Reading a minibinder's interface with a DjlA domain protein

The binder covers a surface of helices and loops, partly hydrophobic and partly charged, on a co-chaperone DjlA N-terminal domain-containing protein from Oceanospirillaceae. All structures and binding outcomes here come from computational prediction, not measurement.

Target: MIKALFSKLLAPTEPVQEVDVQLASAVLLVEIMSADHSIDAAEQTALIMVLSKLFAISKSDAETLMAEASAKAKDSVDLFRFTEAVHKRFSEAQKFQLIVGLWAVAYASNGLDKYEEHMIRRISDLLYIPHGEFIRAKLIAREQA

Starting design, a three-helix minibinder: SPDYYLEEVKKVMLELITFGLKVADLPLKTIVEKVKKELSKKKKEVKKLKREAVEADPEIADKAMNAAESFFRRADNVYAELVELNAQ

Computed backbone of the complex, before any changes:
Amino acid sequence: MIKALFSKLLAPTEPVQEVDVQLASAVLLVEIMSADHSIDAAEQTALIMVLSKLFAISKSDAETLMAEASAKAKDSVDLFRFTEAVHKRFSEAQKFQLIVGLWAVAYASNGLDKYEEHMIRRISDLLYIPHGEFIRAKLIAREQA
Amino acid sequence: SPDYYLEEVKKVMLELITFGLKVADLPLKTIVEKVKKELSKKKKEVKKLKREAVEADPEIADKAMNAAESFFRRADNVYAELVELNAQ
Repeated sequence: MIKALFSKLLAPTEPVQEVDVQLASAVLLVEIMSADHSIDAAEQTALIMVLSKLFAISKSDAETLMAEASAKAKDSVDLFRFTEAVHKRFSEAQKFQLIVGLWAVAYASNGLDKYEEHMIRRISDLLYIPHGEFIRAKLIAREQA
Repeated sequence: SPDYYLEEVKKVMLELITFGLKVADLPLKTIVEKVKKELSKKKKEVKKLKREAVEADPEIADKAMNAAESFFRRADNVYAELVELNAQ
């Protein structure tokens, strides 16, 4: 019965759906850049550079991934499935490079705001990144900005 | 109150549950269309609340954000089930 389906909204136990790690990483980056999913040219350039370096893909492929990630991010409230995909598939070095990327895209948008910083902290915590590494990634990204 | 944003998120959650129950007797294709629109609307409202909560107090914000994220993960799964049923 259809009404029984809606009662599942009250149950706190749902499996996390699998997401491709490239898409998951790109969605996390887009979430940092856009509270309303509006992304300016400087932010787009930063995102493309981060994706290209992180996955060793062409600018064209990074642009395609960015477009897919933007659509997914607009439809997503829940970050956990994306951080879980990253946690399962990335090495510690790859996780660190993602955190550097998150800070880099945050700096591309005319200064860092409270929301961006808090979200990077939430993502880092979900990936079990020590606080010292969280700060080190911030400093690296700031210097390269 | 320290739970203001959590309570606002809970109101959005209840509104979506109530909406789902209200439309449950309509044709399945209509349910899918109406739930898609309402889910999108409520997601936008909650994303705004998440930002507002962080701006007000980052430490308080996490309760509201955790509740919202957990709920909308479930809502996405329910919507996917509706779409699958409609495709049969």

Every mutation is in the binder, and each variant is built from and compared with the best design so far.

1. What are Leu21→Met and Asp76→Tyr likely to do to binding? They are predicted to diminish it greatly, and are dropped. Leu21 in helix 1 rests against target Lys3, while Asp76 in helix 3 only grazes target Asp75 and Arg81. The variant has no reliable placement on the target, so neither mutation can be singled out.

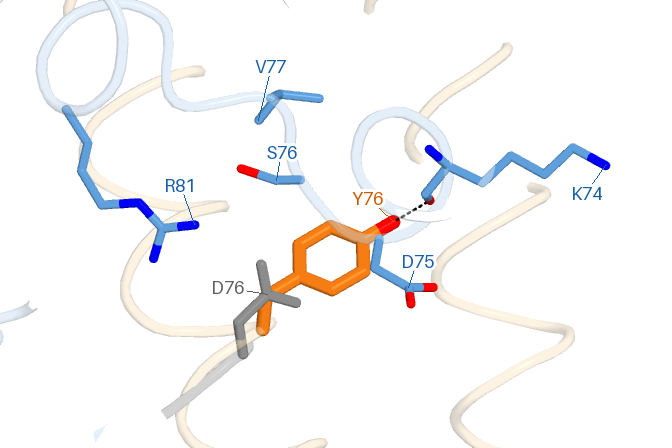
Asp76→Tyr near target Asp75 and Arg81, with the old side chain gray, the new one orange and target residues blue. Here and below, any dashes link polar atoms that lie close in one sampled model; the discussion ignores those that don't recur across predictions.

2. Is the variant with Arg74→Met and Leu82→Val, both in helix 3, predicted to bind more tightly? No, about as tightly, and it is not kept. Met74 gives up arginine's hydrogen bonds to the backbone of target Leu9 and Ala11 but still lies against Leu9 and Pro12. The shorter Val82 hardly reaches target Ile2, Leu5 and Phe6. New contacts from other binder residues to Ile2 and Phe6 may compensate.

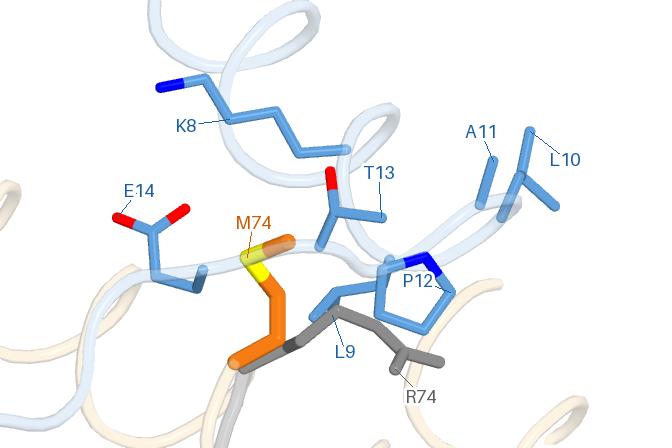
Arg74→Met beside target Leu9, Ala11, Pro12 and Thr13.

3. Are Glu7→Arg and Met65→Ile favourable for binding? Together they are predicted to be neutral, and are set aside. Position 7 in helix 1 makes no lasting target contact with either charge. In helix 3, Met65 touches target His118, Met119 and Arg122, whereas the shorter, branched isoleucine keeps only Arg122.

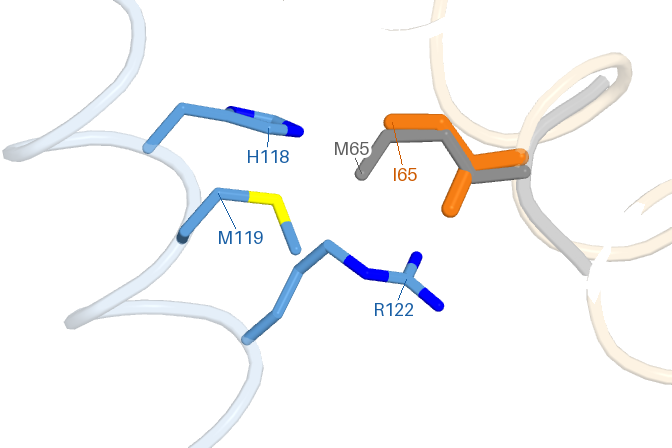
Met65→Ile near target His118, Met119 and Arg122.

4. Do Glu69→Ala and Arg73→Ser compromise recognition of the target? Yes, severely in the prediction, and they are discarded. These helix 3 residues form salt bridges, Glu69 with target Arg122 and Arg73 with target Asp78. Small uncharged side chains can make neither, which may explain why no convincing complex forms.

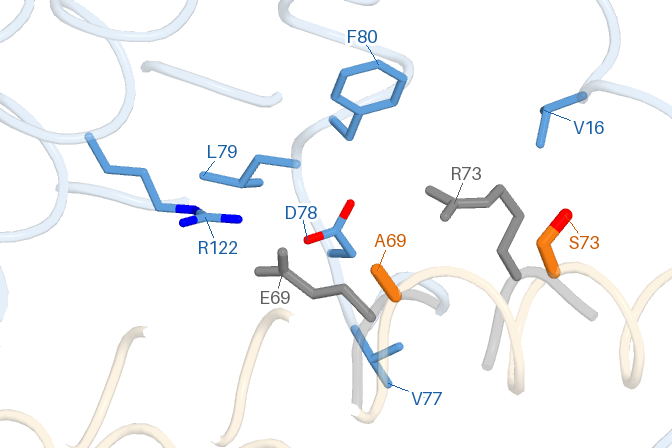
Glu69→Ala and Arg73→Ser near target Val77, Asp78 and Arg122.

5. What is Val54→Met likely to do to binding? It is expected to weaken it sharply, so valine stays. Val54 in helix 2 nestles against target Tyr115 and His118, and with methionine the binder finds no dependable position. The longer side chain probably does not fit between these rings and the binder's helix.

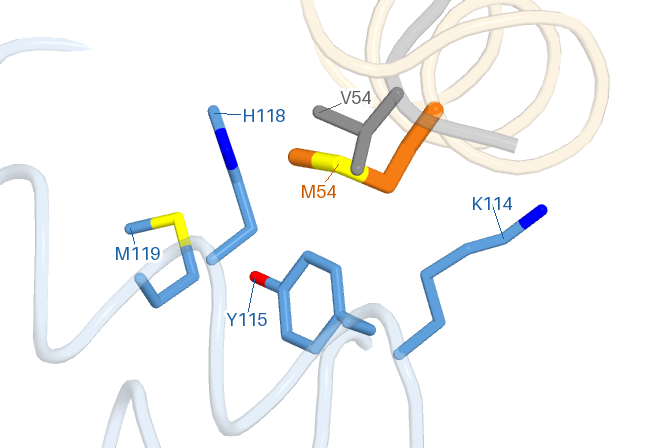
Val54→Met beside target Tyr115 and His118.

6. Is the variant with Gly20→Glu and Leu21→Asn predicted to bind more tightly? Yes, and it becomes the best design so far. In helix 1, Gly20 scarcely meets target Phe6, but glutamate lies along target Ile2, Lys3 and Phe6. Asn21 gives up leucine's contact with Lys3. Filling the space beside glycine plausibly helps, although neither mutation is tested alone.

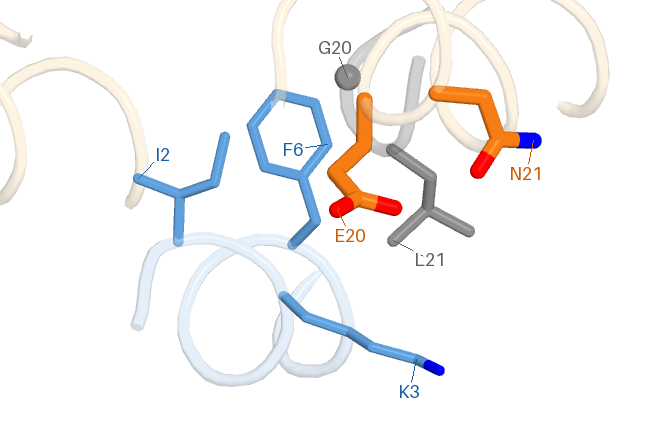
Gly20→Glu and Leu21→Asn near target Ile2, Lys3 and Phe6.

7. Are Lys50→Arg and Arg73→Gln favourable for binding? No, they are predicted to be unfavourable, and are dropped. Lys50 in helix 2 only brushes the target, while arginine there forms a salt bridge with target Glu31 and hydrogen bonds to Tyr115 and the Val77 backbone. Gln73, however, loses the salt bridge with target Asp78 and the packing against Glu14. That loss may outweigh the gains.

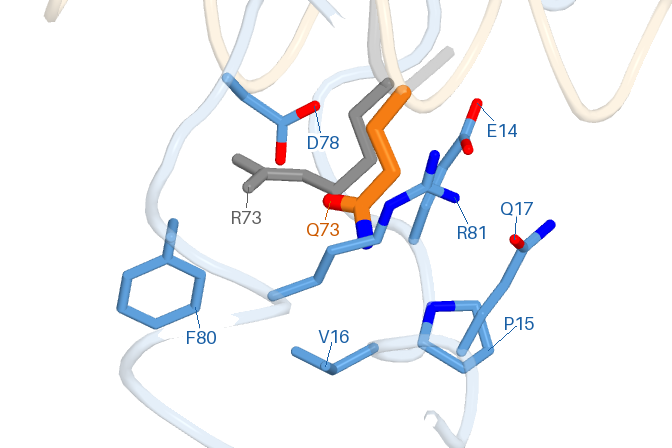
Arg73→Gln near target Glu14, Val16, Asp78 and Arg81.

8. Does Val23→Ile compromise recognition of the target? No, predicted recognition is essentially unaffected, and valine is retained. Val23 in helix 1 just reaches target Ile2, while the slightly larger isoleucine settles against target Phe6. This added hydrophobic contact brings no clear benefit.

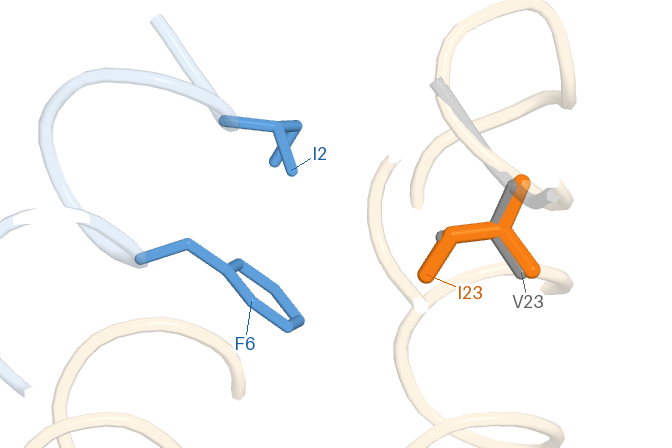
Val23→Ile beside target Ile2 and Phe6.

9. What is Lys44→Arg likely to do to binding? Probably nothing, by the prediction, and it is not kept. The mutation preserves a positive charge in helix 2, and neither side chain holds a contact with the target.

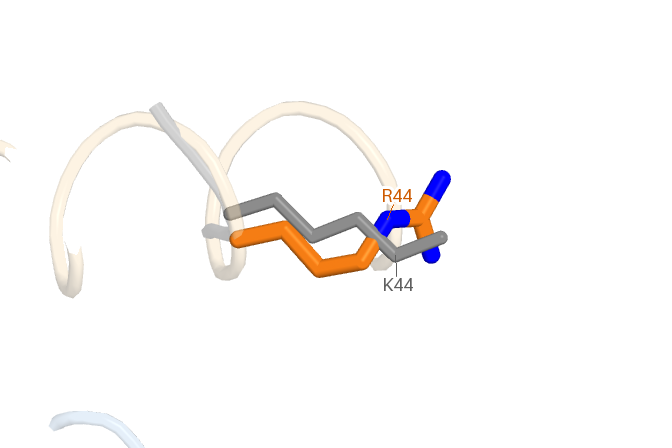
Lys44→Arg, with no target residue close enough to draw.

10. Is the variant with Glu69→Tyr and Arg74→Tyr predicted to bind more tightly? No, far less tightly, and it is discarded. Tyrosines remove Glu69's salt bridge with target Arg122 and Arg74's hydrogen bonds to the target backbone at Leu9 and Ala11, and no credible complex remains. Since methionine was tolerated at 74, the lost glutamate or the bulky rings are likelier causes than those hydrogen bonds.

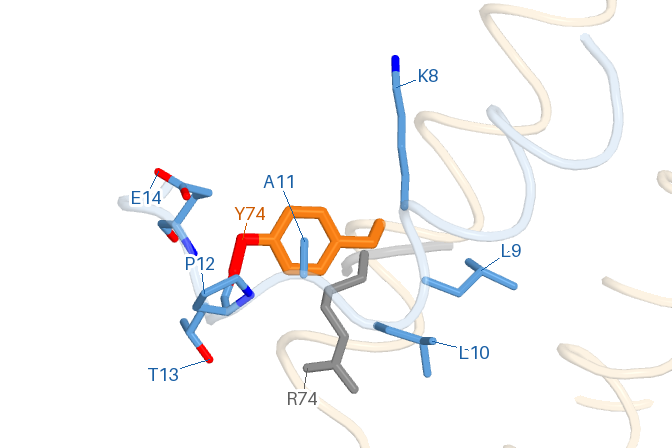
Arg74→Tyr beside target Leu9, Ala11 and Glu14.

11. Are Arg73→Met and Asn77→Gly favourable for binding? No, they are predicted to be strongly unfavourable, and are dropped. Met73 touches target Val16 but cannot pair with target Asp78. Gly77 loses asparagine's faint contacts with the target loop around Pro15, and glycine may also loosen helix 3. Every variant lacking Arg73 has fared worse, though always alongside another mutation.

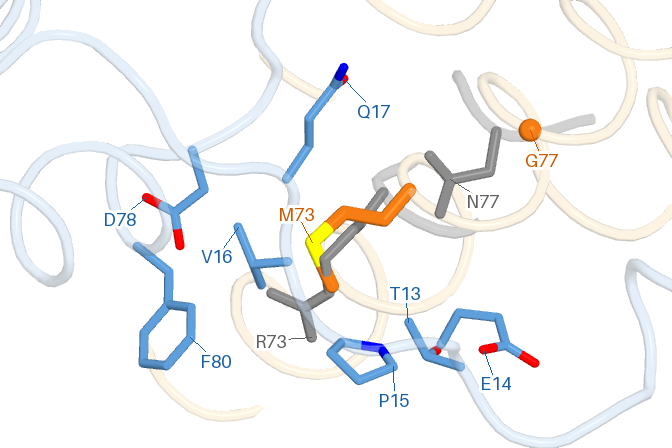
Arg73→Met and Asn77→Gly near target Glu14, Pro15, Val16 and Asp78.

12. Do Lys47→Ser and Phe71→Val compromise recognition of the target? Yes, predicted recognition suffers heavily, and neither is kept. Lys47 in helix 2 forms a salt bridge with target Glu31, hydrogen-bonds to the Ser76 backbone and lies against Val77. Phe71 in helix 3 covers target Leu9. The binder no longer docks reliably, perhaps because both replacements are too short to reach these partners.

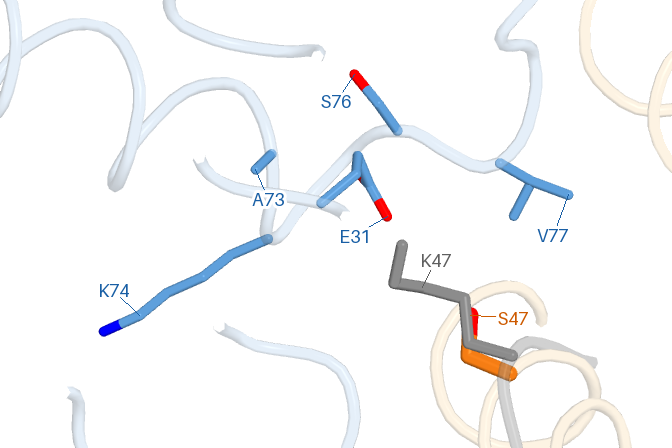
Lys47→Ser near target Glu31, Ser76 and Val77.

13. What is Met65→Ile alone likely to do to binding? It is predicted to enhance it, and is carried forward. Isoleucine keeps the contact with target Arg122 and loses Met119, while binder Val46 and Lys50 gain contacts with target Val77. A subtle reseating may help, but the local contacts do not explain the gain. The same mutation was neutral alongside Glu7→Arg in the starting design, so context seems to matter.

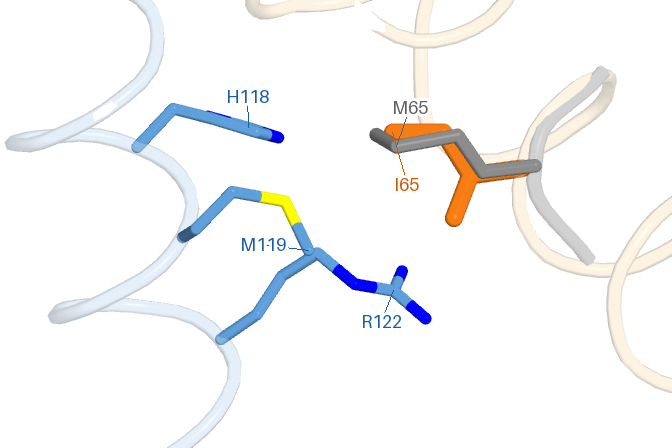
Met65→Ile beside target His118, Met119 and Arg122.

14. Is the Asn66→Asp variant predicted to bind more tightly? No, about as tightly, and it is not kept. In helix 3, a hydrogen bond to target Arg122 becomes a salt bridge. Binder Asp62 and Glu69 already pair with that arginine, so another negative charge may add little.

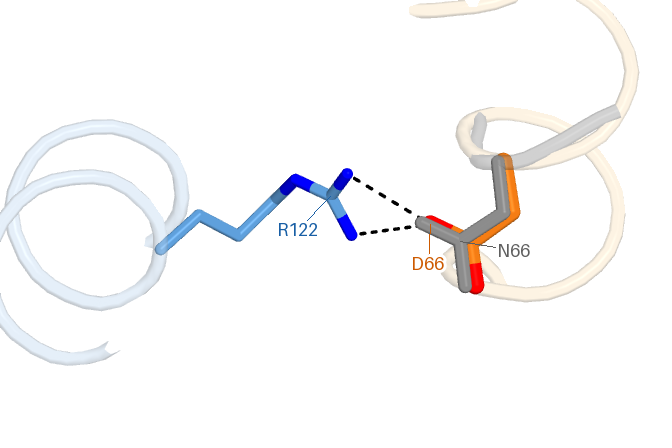
Asn66→Asp beside target Arg122.

15. Are Val35→Ile and Glu55→Ser, both in helix 2, favourable for binding? They are predicted to be neutral, and are set aside. Isoleucine meets target Phe6 just as valine does. Serine removes a negative charge near target Asp113, with no evident reward, and the backbone hydrogen bond to target Lys114 persists.

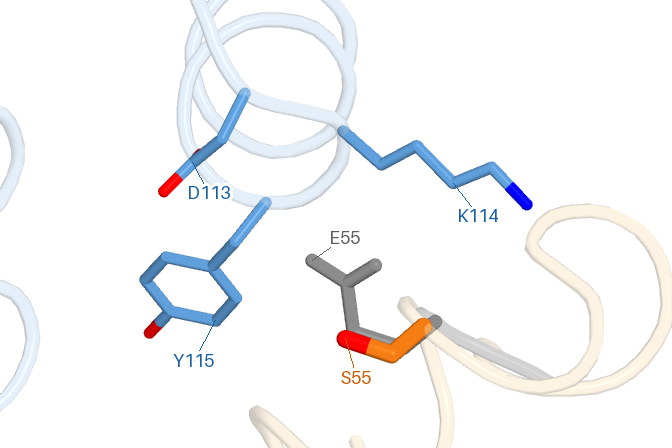
Glu55→Ser near target Asp113 and Lys114.

16. Do Met13→Tyr and Asn66→Asp compromise recognition of the target? No, predicted recognition improves, and both are kept. Met13 in helix 1 has no lasting target contact, whereas tyrosine lies against target Leu9 and hydrogen-bonds to its backbone, although binder Phe71 loses touch with Leu9. Asp66 again pairs with target Arg122. Since Asn66→Asp alone was neutral, the tyrosine probably supplies the gain.

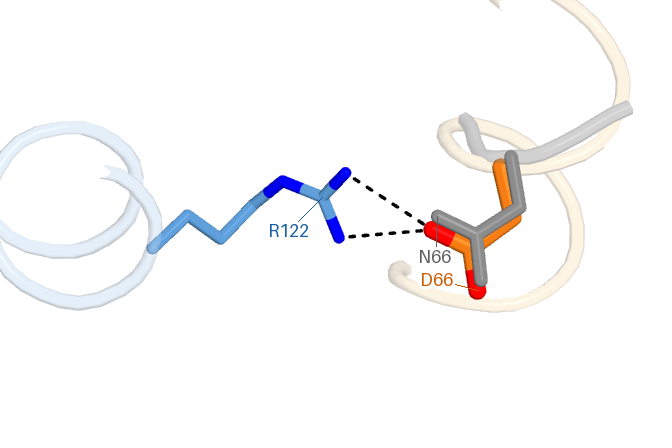
Asn66→Asp next to target Arg122.

The overall best design carries Met13→Tyr, Gly20→Glu, Leu21→Asn, Met65→Ile and Asn66→Asp. It is predicted to bind far better than the starting design, with a confidently modelled interface.

Final design: SPDYYLEEVKKVYLELITFENKVADLPLKTIVEKVKKELSKKKKEVKKLKREAVEADPEIADKAIDAAESFFRRADNVYAELVELNAQ

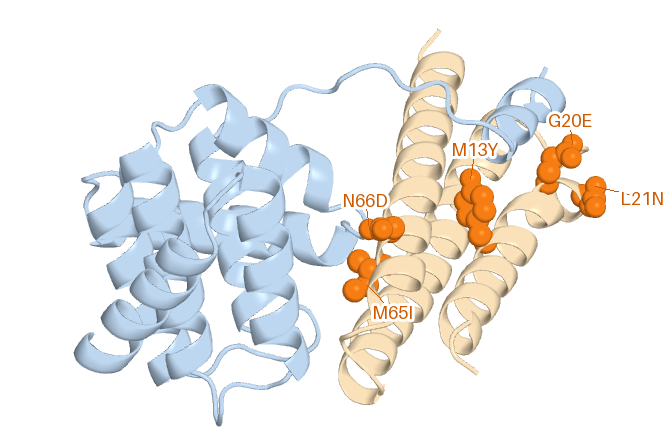
The final complex, with the target pale blue, the binder pale orange and side chains that differ from the start as orange spheres.

On the target's N-terminal helix, the predictions favor covering Ile2, Leu5, Phe6, Leu9 and Leu10 with hydrophobic side chains, here binder Ile17, Ile31, Val35, Val78 and Leu82. They also favor Glu20, paired with Asn21, along target Lys3 and Phe6, and a tyrosine at 13 that offers both a ring and a hydrogen bond to target Leu9.

Elsewhere they favor long, complementary charges: binder Lys47 for target Glu31, binder Arg73 for target Asp78, and binder Glu69 for target Arg122, though these were only changed together with other residues. Compact hydrophobic side chains suit position 54, against target Tyr115 and His118, and position 65, against target Arg122.

The changes to avoid are lengthening Val54 to methionine, removing those charged partners, and the pairing of Met21 with Tyr76. Exchanging charged residues away from the interface, or adding only another acid at Arg122, is predicted to gain little.